Interface edits in a minibinder directed against FliL

The binder covered a mostly helical surface of the flagellar protein FliL from Alphaproteobacteria, where leucine and proline side chains lay among charged residues, chiefly arginines and lysines. All structures and outcomes described here were computed, so every change in binding is a prediction rather than a measurement.

Target sequence: MFSYPAWSLQEDEKAAAVGKPKIEMKPFNLSLLNRGRVEGKLTLYLVLLIEEGGAHEKVRLRLPQIRSDFNSALTVLAKQRFSVSRPVDPDVVKAYLTPYVDYRVGAGVVSVFVKQALIEPA

Starting minibinder, 86 residues: DDDDDDDDEDQEEMKEFIYDELEKALDKMPEDKSLSDIIMEVYKSVKGRVSVEIFIEVLKQLQEAFEDSDEVDPEKFKKFIKEIEA

This is the structural model for those sequences.
Amino acid sequence: MFSYPAWSLQEDEKAAAVGKPKIEMKPFNLSLLNRGRVEGKLTLYLVLLIEEGGAHEKVRLRLPQIRSDFNSALTVLAKQRFSVSRPVDPDVVKAYLTPYVDYRVGAGVVSVFVKQALIEPA
Amino acid sequence: DDDDDDDDEDQEEMKEFIYDELEKALDKMPEDKSLSDIIMEVYKSVKGRVSVEIFIEVLKQLQEAFEDSDEVDPEKFKKFIKEIEA
């Protein structure tokens, strides 16, 4: 079992996040495929950091849509970029998902980051 | 073109409409109203334009989204869903 700590982000980003509201999303469970065969699973823990004051309720209102968009996007990303043999790059996840959340709540409202990525080979 | 089988795209478009109306209402929300009150007002404003079953599905999704939040009383969602179903 491979575990990749979410805090591979720089310590400066973690320190800047202290005290801001955040939403810990329920984990995303993704199958890791190779040539159509399930070779493992990824459990991905994401956090939405609320950057804009007063936006916490707005972001929670859109959570069902955000989660649906993230599930779709992560299914594609998992097929293209994730495998049991490579660590999950949190910067790639953040960059890939940011446009989806920005569409729902507006740019600059939320920062997406990976809290934890657990890969379990089959 | 009309596909009502497994995954009704008209249902998903109607859910998006409901979420858009909720956001518009939230943007206009006075600070003294709760999110639950805003959701109830949106229902009244759209009920002739959306199916009750789809609105209930949206409410169940929101109930889950707010289950960890102190900002919304989850019992209000349950009561409202029961009132709409009756």
């Amino acid at each position: 079992m491979f575990s990749y700590p979410a805090w591979s982000l720089q310590e400066d980003e973690k320190a800047a996040a202290v005290g801001k509201p955040k939403i810990e999303m329920k984990p995303f469970n993704l199958s890791l495929l190779n040539r159509g065969r399930v070779e493992g699973k990824l459990t991905l823990y994401l956090v939405l950091l609320i950057e804009e004051g007063g936006a916490h309720e707005k972001v929670r209102l859109r959570l069902p849509q955000i989660r649906s968009d993230f599930n779709s996007a992560l299914t594609v990303l998992a097929k293209q970029r994730f495998s049991v043999s490579r660590p999950v790059d949190p910067d790639v996840v953040k960059a890939y998902l940011t446009p989806y959340v920005d569409y729902r709540v507006g740019a600059g409202v939320v920062s997406v980051f990976v809290k934890q990525a657990l890969i379990e080979p089959a | 073109d009309d596909d009502d089988d497994d995954d009704d795209e008209d249902q998903e478009e109607m859910k998006e409409f409901i979420y858009d109306e909720l956001e518009k209402a939230l943007d206009k929300m006075p600070e003294d109203k709760s999110l639950s009150d805003i959701i109830m007002e949106v229902y009244k404003s759209v009920k002739g334009r959306v199916s009750v079953e789809i609105f209930i599905e949206v409410l169940k999704q929101l109930q889950e989204a707010f289950e960890d939040s102190d900002e919304v009383d989850p019992e209000k969602f349950k009561k409202f869903i029961k009132e709409i179903e009756a």

In the starting model, binder helices 1 and 3 met the target around its L61 and P64, while acidic binder residues paired with target K26, R62 and R104. Each variant was made from, and compared with, the best design so far, termed the baseline.

1. The E67L variant scored below the starting design. In the loop after binder helix 3, E67 had formed a salt bridge with target K26, which leucine could not supply. The variant could not be placed reliably on the target, so the lost charge pair was only a plausible cause.

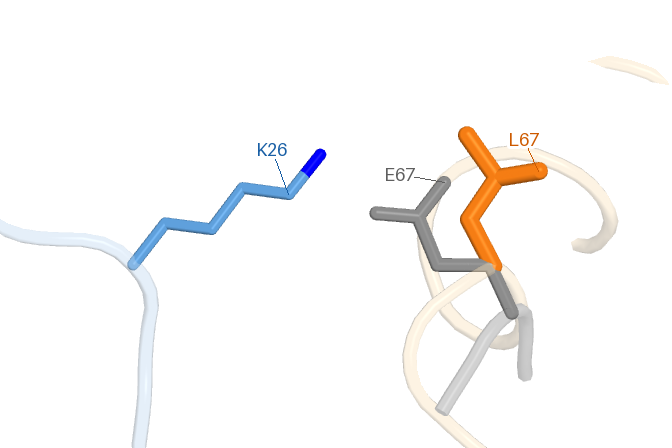
Binder edit E67L is shown near target K26, with the old side chain in gray, the new one in orange and the target in blue. These views use one predicted model apiece and draw its polar contacts as dashes; the discussion ignores those that don't recur across predictions.

2. Q61N, in helix 3, was predicted to be beneficial and was carried into the baseline. Glutamine and asparagine both rested against target P64. An amide shorter by one methylene may have fitted more comfortably beside the proline ring, although the contacts themselves did not explain the gain.

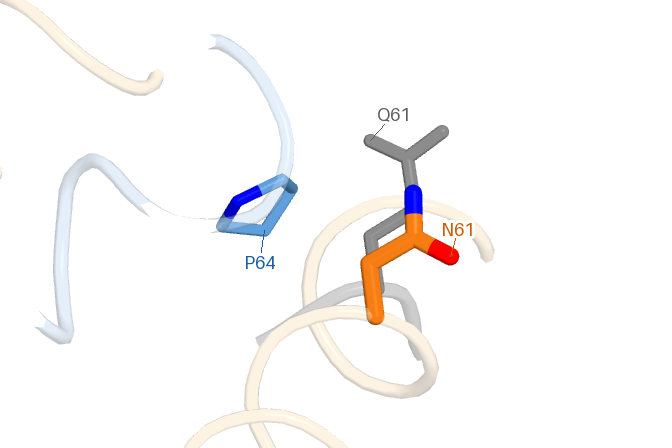
Binder edit Q61N is shown beside target P64.

3. With N61H and F66M together in helix 3, predicted affinity fell sharply. Binder N61 had lain against target P64, and F66 against target R60 and L61, but the variant had no dependable binding geometry. Either the bulkier histidine or the exchange of a rigid ring for flexible methionine could have been responsible.

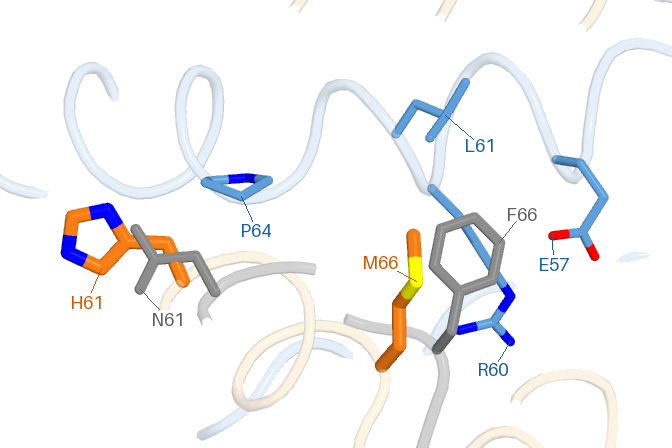
Binder edits N61H and F66M are shown with target E57, R60, L61 and P64.

4. F66L alone was predicted to be strongly deleterious. Leucine kept the contact with target R60 but no longer reached target L61. Target R60 also lost its backbone hydrogen bond from binder A65 and its salt bridge with binder D68, and new polar contacts from binder E16 and E64 did not compensate. The phenyl ring appeared to provide a breadth of packing that a smaller hydrophobic group could not.

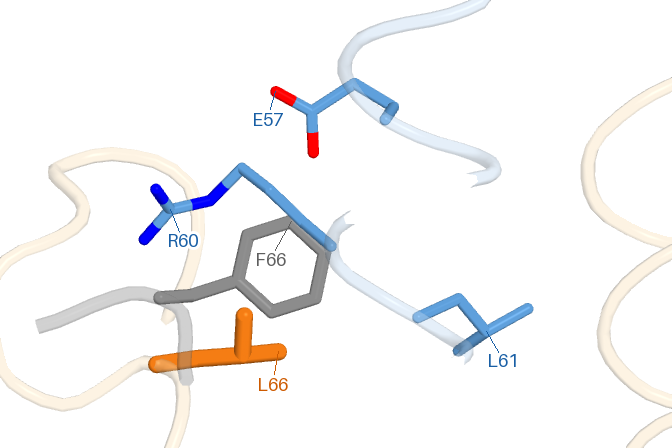
Binder edit F66L is shown with target E57, R60 and L61.

5. The loop edit S69T scored far below the baseline. Serine had sat against target R60, whereas threonine made no persistent target contact, and binder E64 lost its packing and salt bridge with target K26. Since the hydroxyl was retained, the added methyl branch probably disturbed the fit of the loop.

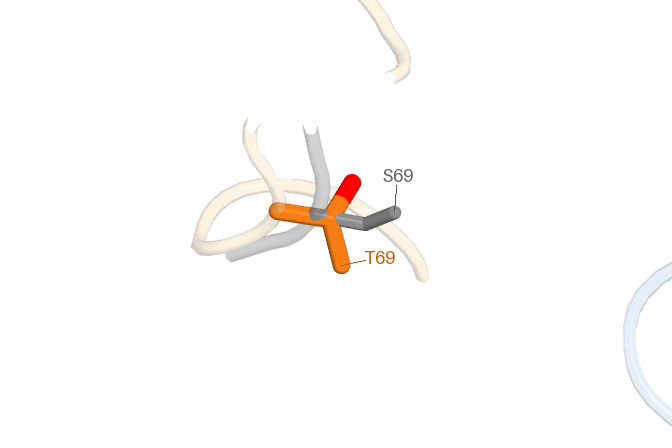
Binder edit S69T is shown with the old binder overlaid on the new pose and no target residue near enough to draw.

6. Predicted affinity fell with N61E. Glutamate still touched target P64, while binder L26 left target L61 and binder E16 gained polar contacts with target R62 and Q65. As glutamine had also scored below asparagine, side-chain length may have mattered at this position, though an effect of charge could not be excluded.

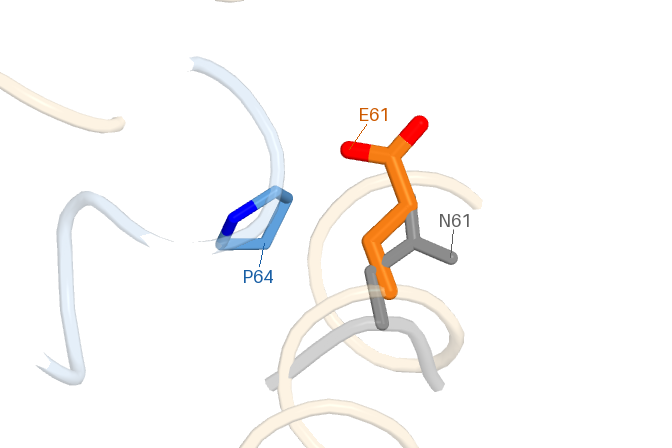
Binder edit N61E is shown beside target P64.

7. L62P, within helix 3, brought a large fall in predicted affinity. Binder L62 had covered target L61 and P64, and no reliable arrangement of the complex emerged with proline. Proline offers less hydrophobic reach and lacks the amide hydrogen that supports a helix, so both packing and local structure may have suffered.

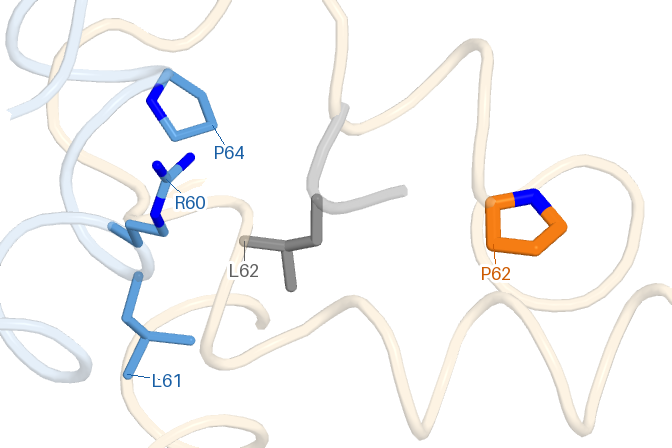
Binder edit L62P is overlaid on the earlier design's pose, with target R60, L61 and P64.

8. A65E, in the same helix, scored far below the baseline. Like alanine, glutamate contacted target L63 and P64, but the backbone hydrogen bond to target R60 disappeared. Binder F66 also parted from target L61, and binder D68 from target R60. The larger side chain probably prevented a close approach of the helix, despite the positive charges nearby.

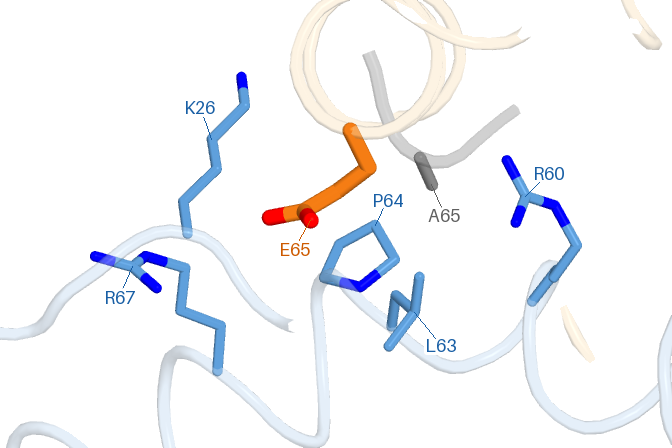
Binder edit A65E is shown among target K26, R60, L63, P64 and R67.

9. S69E was predicted to be strongly deleterious. Glutamate preserved serine's contact with target R60 and added a salt bridge to it; elsewhere, binder E16 gained polar contacts and binder L26 separated from target L61. These changes did not readily explain so large a fall, although the loop may have accommodated a long side chain poorly.

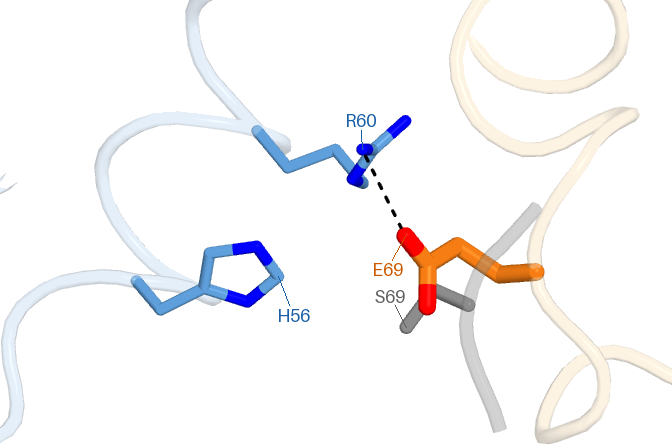
Binder edit S69E is shown with target H56 and R60.

10. With E64R in helix 3, predicted affinity fell steeply. Binder E64 had lain along target K26 and formed a salt bridge with it, whereas the variant's position on the target was uncertain. Reversing the charge presumably turned attraction to the lysine into repulsion.

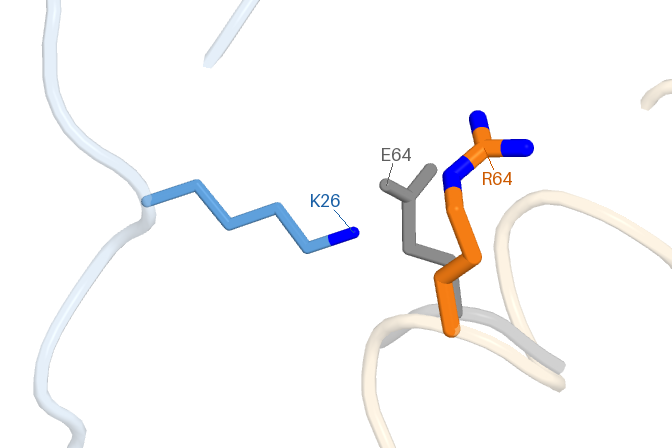
Binder edit E64R is overlaid on the earlier design's pose, beside target K26.

11. E12V in helix 1 and Q63V in helix 3 together scored above the baseline, and both were carried forward. Neither binder position had a lasting target contact before or after, so the contacts offered no explanation. An indirect effect on the binder's conformation was possible, but neither edit could be credited separately.

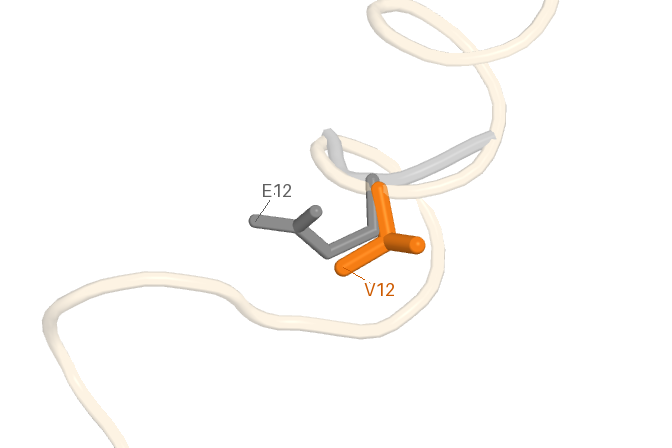
Binder edit E12V is shown with no target residue near enough to draw.

12. The S69V variant scored far below the new baseline. Valine only grazed target R60, which also lost its hydrogen bond from binder A65 and its salt bridge with binder D68, while binder F66 left target L61. Threonine, glutamate and valine differ in polarity but are all larger than serine, suggesting that size was limiting at this loop position.

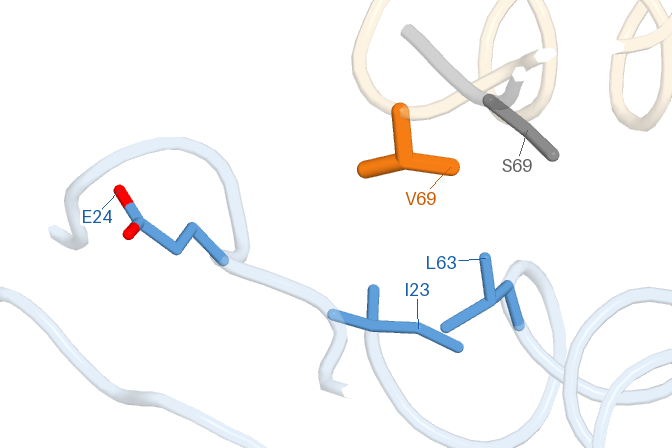
Binder edit S69V is shown with target I23, E24 and L63, the old binder overlaid on the new pose.

13. E16D, in helix 1, was predicted to be neutral and was not retained. In this baseline, binder E16 formed a hydrogen bond with target Q65 and a salt bridge with target R104, and aspartate did likewise. The site apparently accepted a carboxylate on either length of side chain.

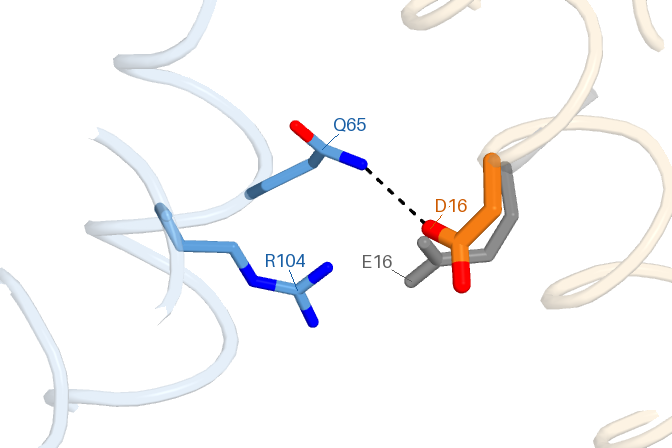
Binder edit E16D is shown with target Q65 and R104.

14. Predicted affinity fell greatly with the loop edit E67W. Tryptophan exchanged the salt bridge to target K26 for packing across target M25, K26 and P27. Binder L35 gained contact with target L61, but binder F66 lost it, and binder S69 left target R60. Taken with E67L, this suggested that charge pairing served the position better than hydrophobic surface.

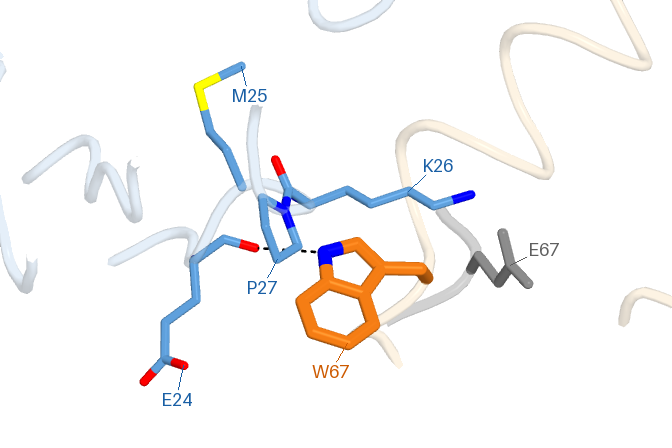
Binder edit E67W is shown with target E24, M25, K26 and P27, the old binder overlaid on the new pose.

15. With L35V in helix 2, predicted affinity rose, and the variant became the baseline. Leucine had only brushed target L61, whereas valine settled against target E57; binder L22 meanwhile lost its contact with target L61. The shorter side chain may have allowed a better fit against the aliphatic part of the target glutamate.

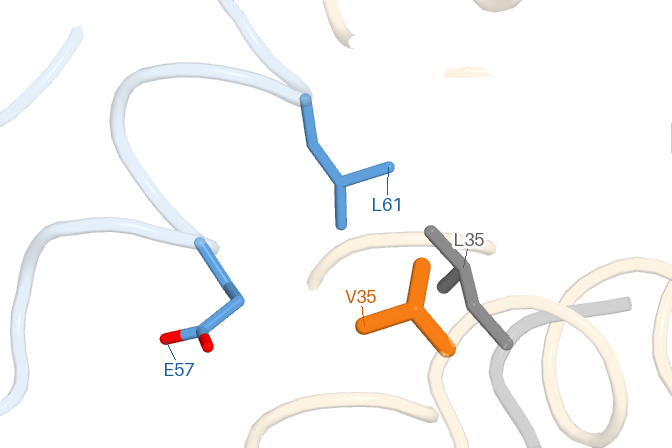
Binder edit L35V is shown with target E57 and L61.

16. E64D was predicted to be highly deleterious. Aspartate kept the salt bridge to target K26 but lost glutamate's packing against it. Contacts on helix 1 also shifted: binder E23 packed against target L61 instead of R62, and binder L26 left target E57 and K58. In contrast to binder position 16, this site seemed to require glutamate's length as well as its charge.

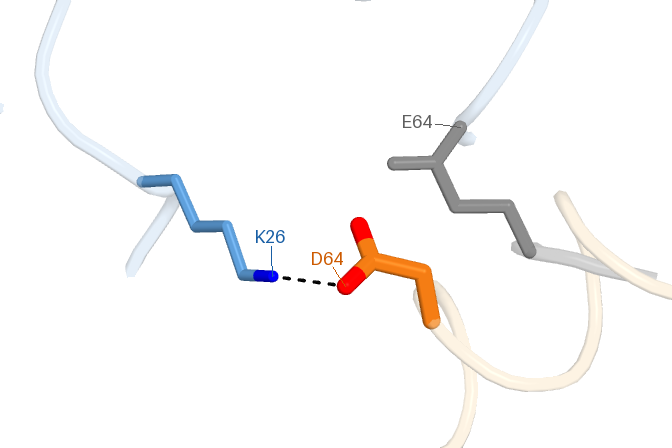
Binder edit E64D is shown beside target K26.

17. The variant combining E16Q and L62A scored far below the baseline. Binder E16 had engaged target Q65 and R104, and binder L62 target L61 and P64, but no trustworthy placement was obtained after the edits. Glutamine removed a charge and alanine much of a hydrophobic side chain, and their contributions could not be separated.

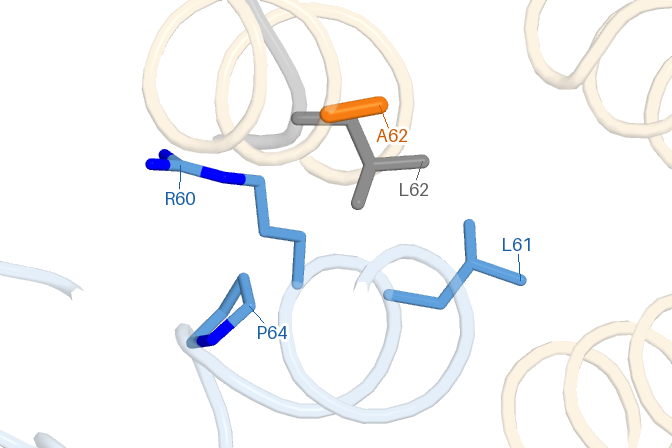
Binder edit L62A is overlaid on the earlier design's pose, with target R60, L61 and P64.

The best design overall was variant 15, carrying E12V, L35V, Q61N and Q63V. It scored far above the starting design, and its interface was predicted with confidence.

Final sequence: DDDDDDDDEDQVEMKEFIYDELEKALDKMPEDKSVSDIIMEVYKSVKGRVSVEIFIEVLKNLVEAFEDSDEVDPEKFKKFIKEIEA

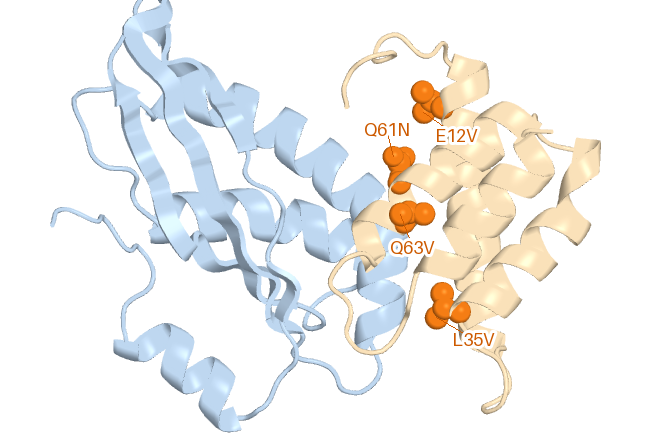
The final complex is shown with the target in pale blue, the binder in pale orange and the side chains that differ from the start as orange spheres.

On this FliL surface, the predictions favored close packing by binder helix 3: aromatic F66 across target R60 and L61, hydrophobic L62 over target L61 and P64, and small A65 where the backbone bonded to target R60. Compact binder residues were preferred nearby, namely N61 beside target P64, S69 against target R60 and V35 against target E57. Binder Y19 and L26 added packing from helix 1 but were not varied, and the valines at binder positions 12 and 63 were supported only as a pair.

Around that core, the predictions favored acidic binder residues facing the target's basic ones: glutamate specifically at position 64 for target K26, and either glutamate or aspartate at position 16 for target R104. Binder E67 was preferred to leucine or tryptophan, although its salt bridge was not among the final contacts. Binder D20 and E23 paired with target R62, and D68 with target R60, without being tested. The predictions argued against proline at binder position 62, a smaller side chain at 66, a shorter or positive one at 64, and added bulk at 65 or 69, even when that bulk carried a complementary charge.